# Shaping a minibinder for a helical face of a rubrerythrin domain

A lone tryptophan sits near the end of the target's last helix, on a face where leucines and other nonpolar side chains lie among charged ones. The target is a rubrerythrin diiron-binding domain-containing protein from Synergistales, and its partner is a helical minibinder of 81 residues.

Target sequence: MSIVLSAADVFSAAVLLEERGARFYSESAARFRGEEKKLLSGLASMERTHAERFRTILDGLSRSTGEEADPESQAYLKTLTEDRIFTEAVTPDEGDTFPGILEKAITVEKNSVFFYTAVKDTLASKMDGADIDRLIREEIGHFQSLTDALQRWRELKGKA

Starting binder: MDPIIKRLVAVLKKMYDNVEDPEAKEAIKKYYDKLSEGGDEAFDEISDEEIDALKDKYPDLYVQLIIHRSEWRLYKEKKAQ

Predicted starting complex, target first:
């Protein structure tokens, strides 16, 4: 008995993940000032824009095909994402330093890449794979950018 | 072209190719052209205020510019030692 995921299921999960990512970054940004706040606020804005883009895709699927996210598939995806992406280990804490927040963000992006790769592998049809591939490439890009930011922050503080 | 600038130019090209909104493409192209054509010091001519103005409308572009600006400044500090 395999779960078969539709494009609607995947983009619905993507909206959820991007919205939760936006909350992660905006709540984190409130705890910092200066350049650290600028980066975290920018990441929050980026996640909101991505969520809106995916919601538009999802709404278009509903209008043109009647396809909607299946509640049982959504419950499965929600459970999987909560156990794999936004785990307790990456939950922001009041005591987190800026590099600590970046480490958590990097872990979230890495977990997201794994999640979308695994989801792509379970799709019944390959015809929507290009959209999923684009999503995976964006998440890899986020991982790389955050890794560069953390390295930069450490080098700056090491000089001070 | 310095490796830091080359990396940013490559990222901007990927963003340009992946974005469909013509206004967003134009915003990205502005920085791609400036950095590709202007040599390494062209990045210094872009003010922090100009970059900061991108945050709400072009956050993906903003994030890439501030990441690479931080790396660029660190590199120039090390080079001046």

Nothing here has been measured in an assay: the structures and all effects on binding are a model's predictions. Each variant is made from the best design so far, called the parent, and is compared with it. Mutations are carried forward only when a variant becomes the new parent.

## Around the target's Lys38

Binder Asp52, in helix 4, forms a salt bridge with target Lys38. What does Asp52→Asn do?

Predicted affinity is lower, and the model cannot place the binder with confidence. Asparagine has nearly the shape of aspartate but no charge, which suggests that the attraction to lysine matters.

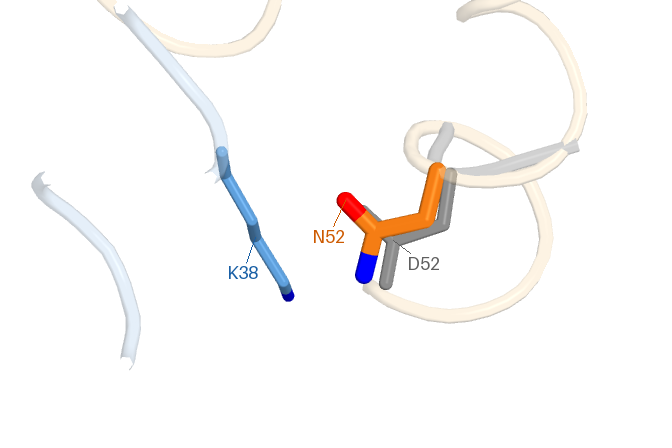
Asp52→Asn laid onto the parent's pose, with the old side chain in gray, the new one in orange and target Lys38 in blue. The close-ups each come from a single predicted structure, whose polar contacts are dashed; the discussion ignores those that don't recur across predictions.

What if the same salt-bridging residue becomes aromatic, Asp52→Tyr, alongside Gln81→Glu at the binder's tail, which has no steady contact with the target?

This variant is far less likely to bind, by the model, and has no reliable pose. Tyrosine also removes the charge facing target Lys38, and adds bulk, though its effect cannot be separated from that of the tail mutation.

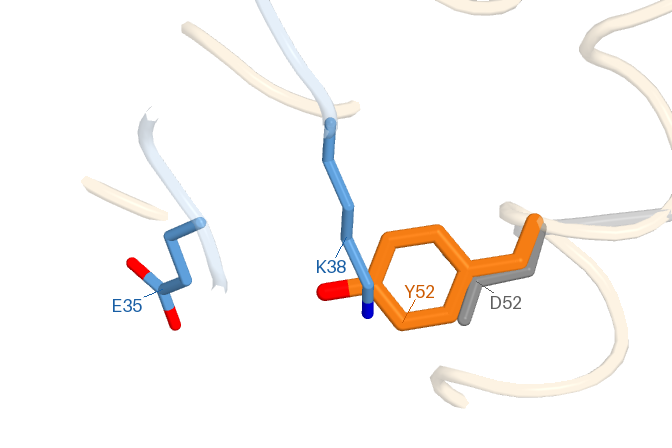
Asp52→Tyr laid onto the parent's pose, beside target Glu35 and Lys38.

## Helix 5 and its neighbors

In binder helix 5, Tyr62 rests against target Lys38 and Gly42, and Glu71 against target Arg152; in helix 1, Asn18 grazes target Arg134. How do Asn18→Lys, Tyr62→Gln and Glu71→Trp fare together?

Predicted affinity is much lower. No trustworthy pose emerges, but adding a positive charge and removing a negative one, each near a target arginine, is plausibly unfavorable. Losing the tyrosine ring may also contribute.

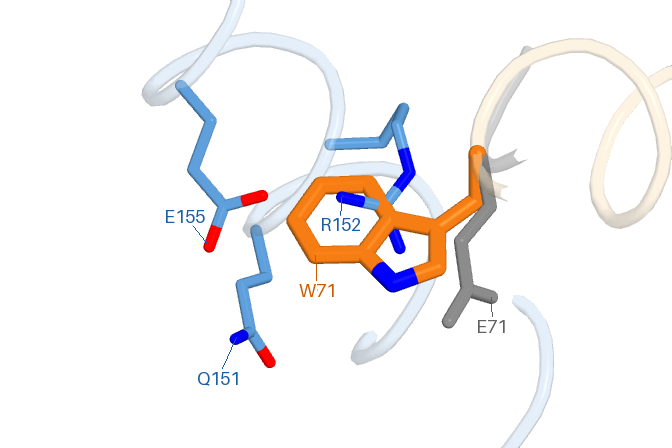
Glu71→Trp laid onto the parent's pose, near target Gln151, Arg152 and Glu155.

Early in helix 5, binder Asp60 only brushes target Met46 and His50, while Lys78 at the far end has no steady partner. What follows from Asp60→Asn with Lys78→Arg?

The variant is more likely to bind, by the model, and becomes the parent. Asn60 lies against target Met46 and Glu138 and hydrogen-bonds to His142. Arg78 meets target Leu156 and hydrogen-bonds to its backbone. Elsewhere, binder Arg73 gains contact with target Glu35, while binder Tyr62 eases off target Gly42. Removing an acid near a glutamate could help, as could arginine's longer reach, but neither mutation is tested alone.

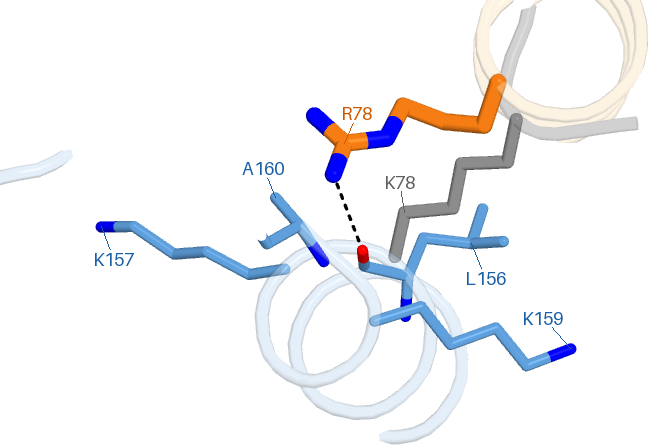
Lys78→Arg near target Leu156, Lys157, Lys159 and Ala160, with the old binder laid onto the new pose.

Binder Arg73 now forms a salt bridge with target Glu35, Arg78 holds target Leu156, and Ser70 skims target Glu35, Leu39 and Trp153. What happens with Ser70→Asn, Arg73→Val and Arg78→Val?

Predicted affinity is far lower, and the binder's placement becomes uncertain. Valine can reproduce neither arginine's polar bonds and is less suited to a helix; either drawback could matter, as could the new asparagine.

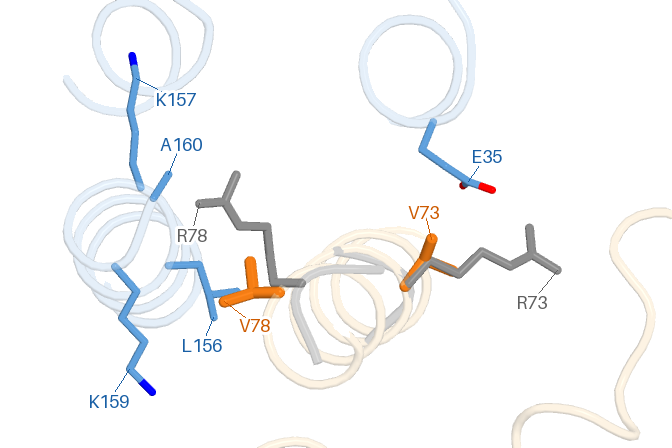
Arg73→Val and Arg78→Val laid onto the parent's pose, with target Glu35, Leu156, Lys157 and Lys159.

Binder Gln64 hydrogen-bonds to target Ser145 and the backbone of Gly141, Leu74 sits against target Trp153 and Leu156, and Tyr62 lightly touches target Lys38 and Gly42. What comes of Tyr62→Lys, Gln64→Phe and Leu74→Asn?

By the model, this combination is much less likely to bind. With no dependable pose, the candidate causes are chemical: phenylalanine cannot make glutamine's hydrogen bonds, asparagine is a poor match for a nonpolar patch, and the new lysine would lie near a like charge.

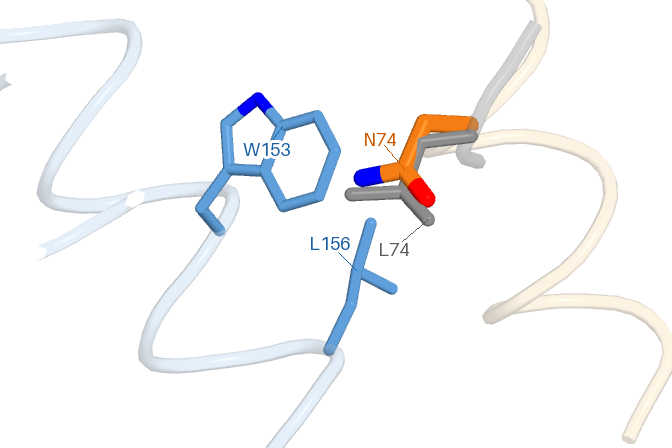
Leu74→Asn laid onto the parent's pose, facing target Trp153 and Leu156.

Binder Lys55, in helix 4, just reaches target Ser45, while Arg73 pairs with target Glu35. How does the design respond to Lys55→Asn and Arg73→Asn?

Its predicted affinity is much lower. The binder adopts a different pose in which neither asparagine keeps a steady contact. The lost salt bridge is the likelier cause, although the two mutations are not separated.

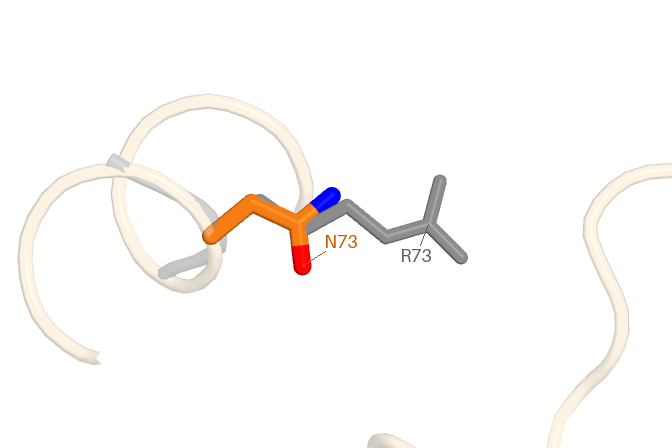
Arg73→Asn, with the old binder laid onto the new pose and no target residue close enough to draw.

Back in helix 4, what does Asp52→Pro do at the position that pairs with target Lys38?

The variant is less likely to bind, by the model. The pose changes, and Pro52 has no lasting contact with the target. Proline may disturb the helix, but all three replacements here remove the negative charge, which is the simplest shared explanation.

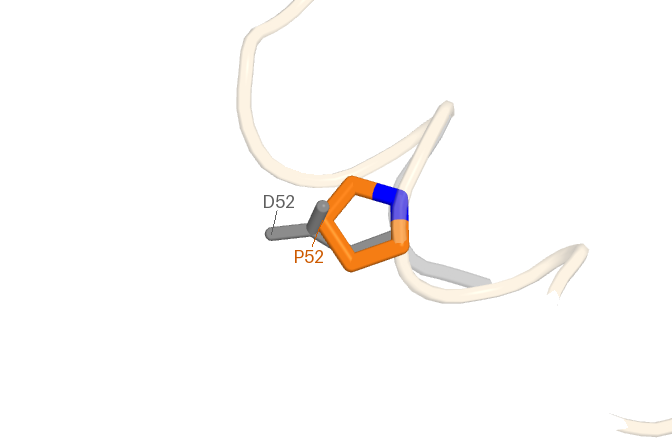
Asp52→Pro, with the old binder laid onto the new pose and no target residue near enough to show.

## The nonpolar patch around target Leu39 and its rim

Binder Asn18 lies against target Arg137, Ser70 scarcely reaches target Glu35, Leu39 and Trp153, and Leu74 covers target Trp153 and Leu156. What is the effect of Asn18→Asp, Ser70→Ile and Leu74→Ile?

Predicted affinity is far higher, and all three mutations pass into the new parent. Ile70 nestles against target Glu35, Leu39 and Phe98, Asp18 forms a salt bridge with target Arg137, and Ile74 keeps leucine's partners while adding target Lys157. Binder Glu20 and Glu71 also gain salt bridges, to target Arg134 and Arg152 respectively. Filling a nonpolar gap and pairing charges around it both plausibly help, but this variant alone cannot divide the credit.

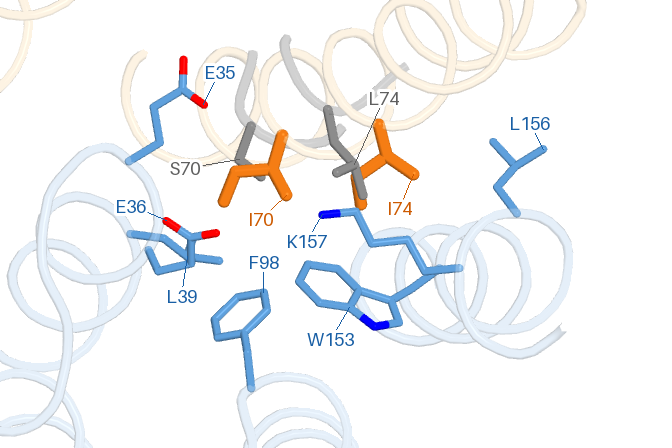
Ser70→Ile and Leu74→Ile among target Glu35, Leu39, Phe98, Trp153, Leu156 and Lys157.

Binder Glu77 forms a salt bridge with target Lys157, Tyr62 grazes target Lys38 and Gly42, and Pro22 in helix 2 has no steady partner. Where do Pro22→Glu, Tyr62→Ala and Glu77→Ala lead?

The result is far less likely to bind, by the model, which finds no convincing pose. The missing salt bridge may count, or the proline and tyrosine may support the binder's own shape; the contacts do not settle it.

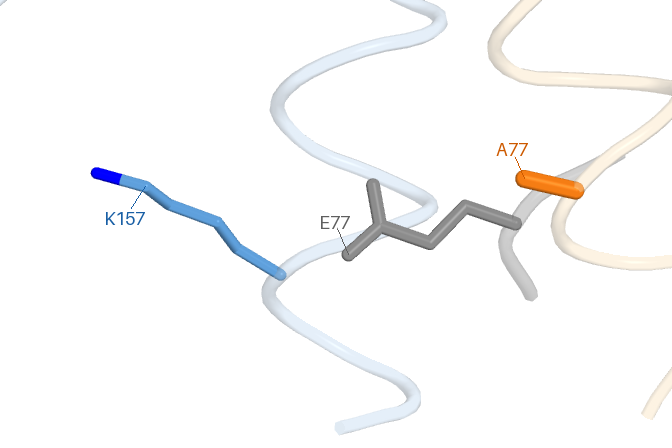
Glu77→Ala beside target Lys157.

Binder Val63 fits against target Gly42, Leu43 and Met46, and Ile70 against target Glu35, Leu39 and Phe98. What if both become rings, through Val63→Tyr and Ile70→His?

Predicted affinity is much lower. Tyr63 spreads across target Leu39, Leu43, Met46, His142 and Ser145 and hydrogen-bonds to the His142 backbone, but His70 loses target Leu39, and packing by binder Glu20, Asp52 and Asn60 suffers. The larger side chains probably make local contacts at the expense of the overall fit.

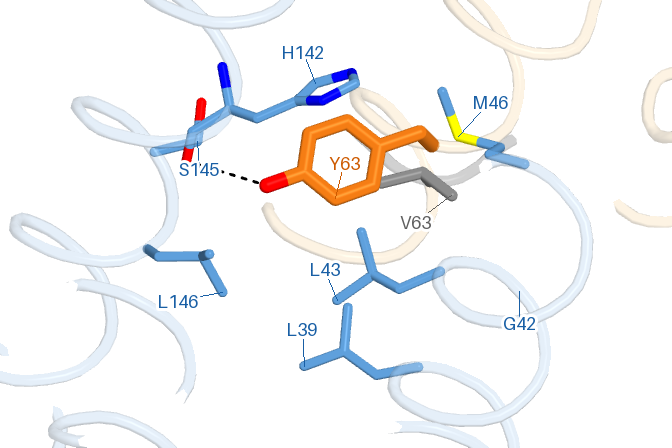
Val63→Tyr among target Leu39, Gly42, Leu43, Met46, His142 and Ser145.

Binder Asp18 pairs with target Arg137. What happens when Asp18→Glu keeps the charge but lengthens the side chain?

The model rates this variant less likely to bind. Glu18 loses target Arg137 and only brushes Arg134. Binder Arg7 also loses its salt bridge to target Asp148, although other contacts appear, including a hydrogen bond from binder Tyr62 to the backbone of target Lys38. Geometry at this position seems to matter beyond charge alone.

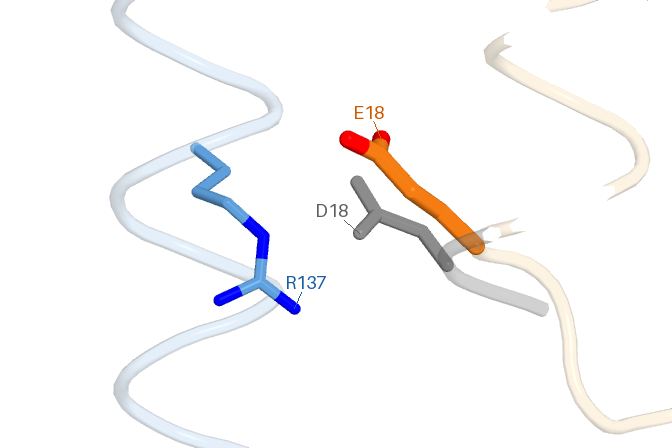
Asp18→Glu beside target Arg137.

Binder Ile70 leans on target Glu35, Leu39 and Phe98. What does restoring the starting residue, Ile70→Ser, do?

Predicted affinity is far lower. Serine hardly reaches target Glu35 and Leu39 and misses Phe98, while binder Glu20, Asp52 and Pro59 lose packing elsewhere. This reversal isolates position 70 and suggests that its nonpolar bulk supplies much of the earlier gain.

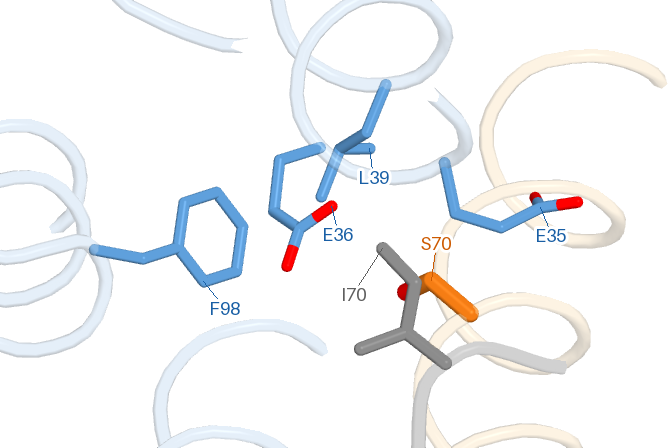
Ile70→Ser facing target Glu35, Glu36, Leu39 and Phe98.

## Along the target's last helix

Binder Asp18 and the loop residue Glu20 form salt bridges with target Arg137 and Arg134, and binder Tyr75 touches target Leu156. How do Asp18→Gly, Glu20→Ile and Tyr75→Trp turn out?

Predicted affinity is about the same, so the parent stays. Gly18 hydrogen-bonds to target Arg137 through its backbone, Ile20 grazes target Ala130, and Trp75 covers target Arg152 and Leu156. Both salt bridges disappear, as does the one between binder Glu77 and target Lys157. The new contacts may offset these losses, or the outlying charge pairs may be worth little.

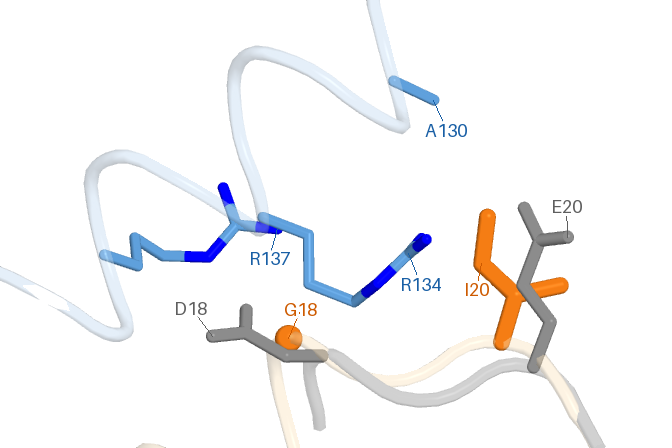
Asp18→Gly and Glu20→Ile near target Ala130, Arg134 and Arg137.

Binder His68, in helix 5, makes only glancing contact with target Ser145. What does His68→Phe do?

The variant is more likely to bind, by the model, and takes over as parent. Phe68 touches the same serine just as lightly, so the contacts do not explain the gain. Better packing within the binder is one possibility.

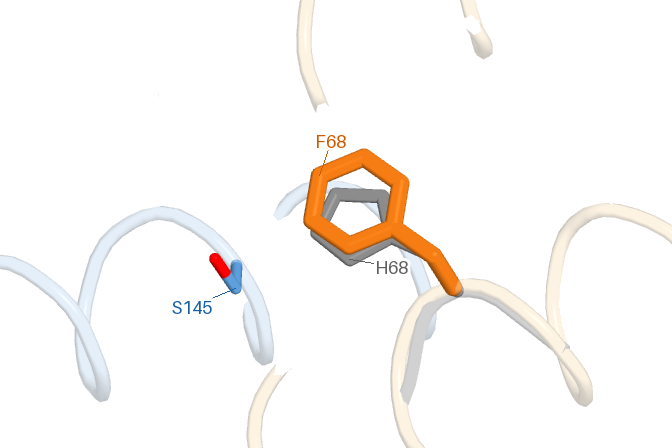
His68→Phe beside target Ser145.

Binder Ile70 now contacts target Glu35, Leu39, Phe98 and Trp153, while Glu71 lies on target Ala149 and forms a salt bridge with Arg152. What results from Ile70→Tyr with Glu71→Ala?

Predicted affinity is much lower. Tyr70 keeps the nonpolar partners and hydrogen-bonds to target Glu36, and Ala71 keeps its neighbors but loses the salt bridge. Binder Glu20 and Pro59 also lose packing. An oversized ring, the missing charge or both could be responsible.

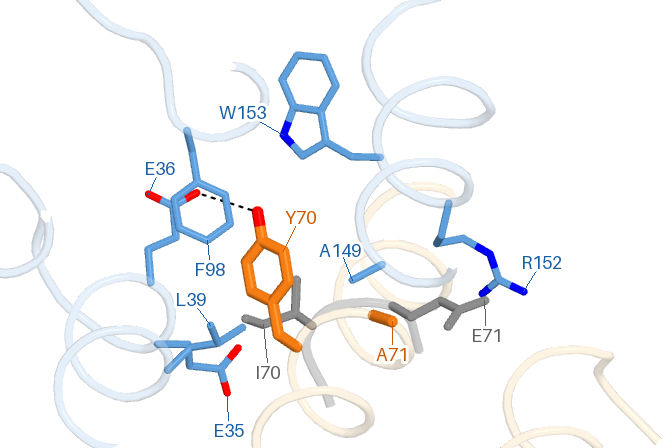
Ile70→Tyr and Glu71→Ala among target Glu36, Leu39, Phe98, Ala149, Arg152 and Trp153.

Binder Ile74 rests on target Trp153 and Leu156. How does the reversal Ile74→Leu compare?

It is about as likely to bind, by the model, and the parent keeps isoleucine. Leucine touches the same residues, so either isomer appears to serve, and this position probably contributes little to the earlier gain from the triple mutation.

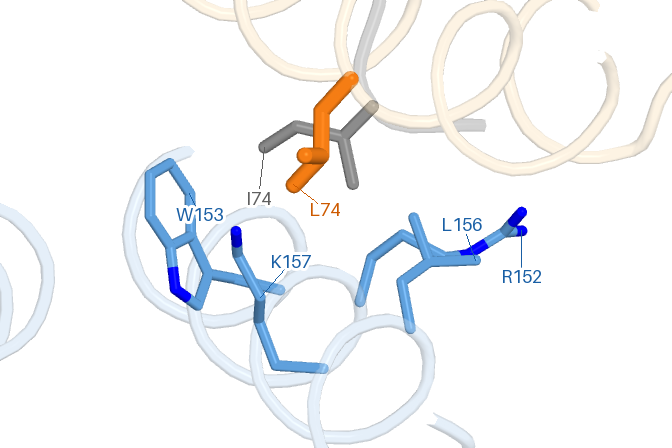
Ile74→Leu near target Arg152, Trp153, Leu156 and Lys157.

Binder Gln64 hydrogen-bonds to target Ser145 and the Gly141 backbone, while Glu77 has no steady contact in this parent. What do Gln64→Phe and Glu77→Lys bring?

Predicted affinity is far lower. Phe64 lies against target Gly141, His142 and Ser145 without the hydrogen bonds, and Lys77 finds no partner. Both variants carrying Phe64 fare badly, which points to those bonds, though neither changes it alone.

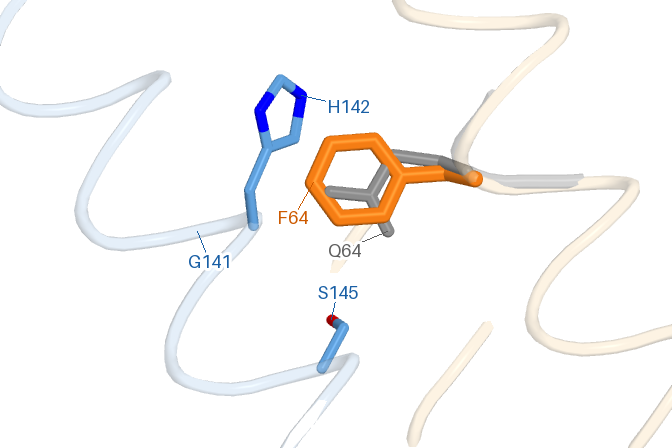
Gln64→Phe facing target Gly141, His142 and Ser145.

## The whole interface

The best design overall is the His68→Phe variant, which also carries Asn18→Asp, Asp60→Asn, Ser70→Ile, Leu74→Ile and Lys78→Arg. Its predicted affinity is far higher than the starting binder's, and its interface is modelled with confidence.

Final binder: MDPIIKRLVAVLKKMYDDVEDPEAKEAIKKYYDKLSEGGDEAFDEISDEEIDALKDKYPNLYVQLIIFRIEWRIYKERKAQ

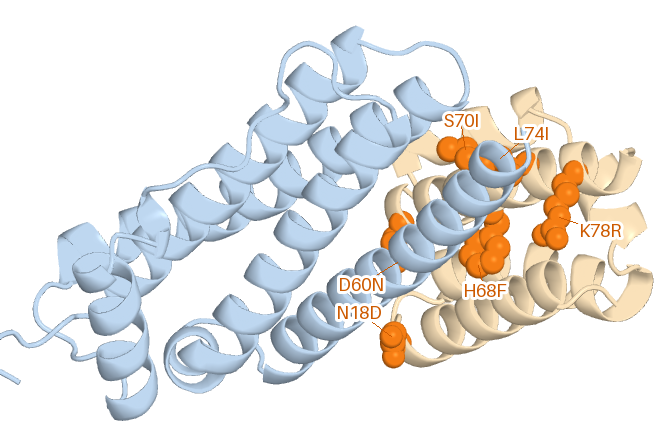
The final complex, with the target in pale blue, the binder in pale orange and side chains that differ from the start as orange spheres.

The predictions favor a binder whose helix 5 lays aliphatic side chains, at positions 63, 66, 67, 70 and 74, along the target's nonpolar strip from Met46 past Leu39 and Phe98 to Trp153 and Leu156. Isoleucine at 70 has the clearest support, while 74 accepts isoleucine or leucine. Phenylalanine is preferred over histidine at 68, for reasons the contacts leave open.

Around that strip, the favored binder offers matched polar partners: Asn60 for target His142, Gln64 for target Gly141 and Ser145, and Arg78 reaching toward target Leu156. It also pairs Asp52 with target Lys38, Arg73 with target Glu35 and Glu36, Glu71 with target Arg152, and Asp18, in preference to glutamate, with target Arg137. Of these polar positions, only 18 and 52 are tested singly.

The predictions argue against removing the charge at binder position 52 or shrinking 70 to serine. Less directly, because the evidence comes from combined mutations, they also disfavor rings at 63, 64 or 70, a polar residue at 74, and loss of the charges at 71 and 73.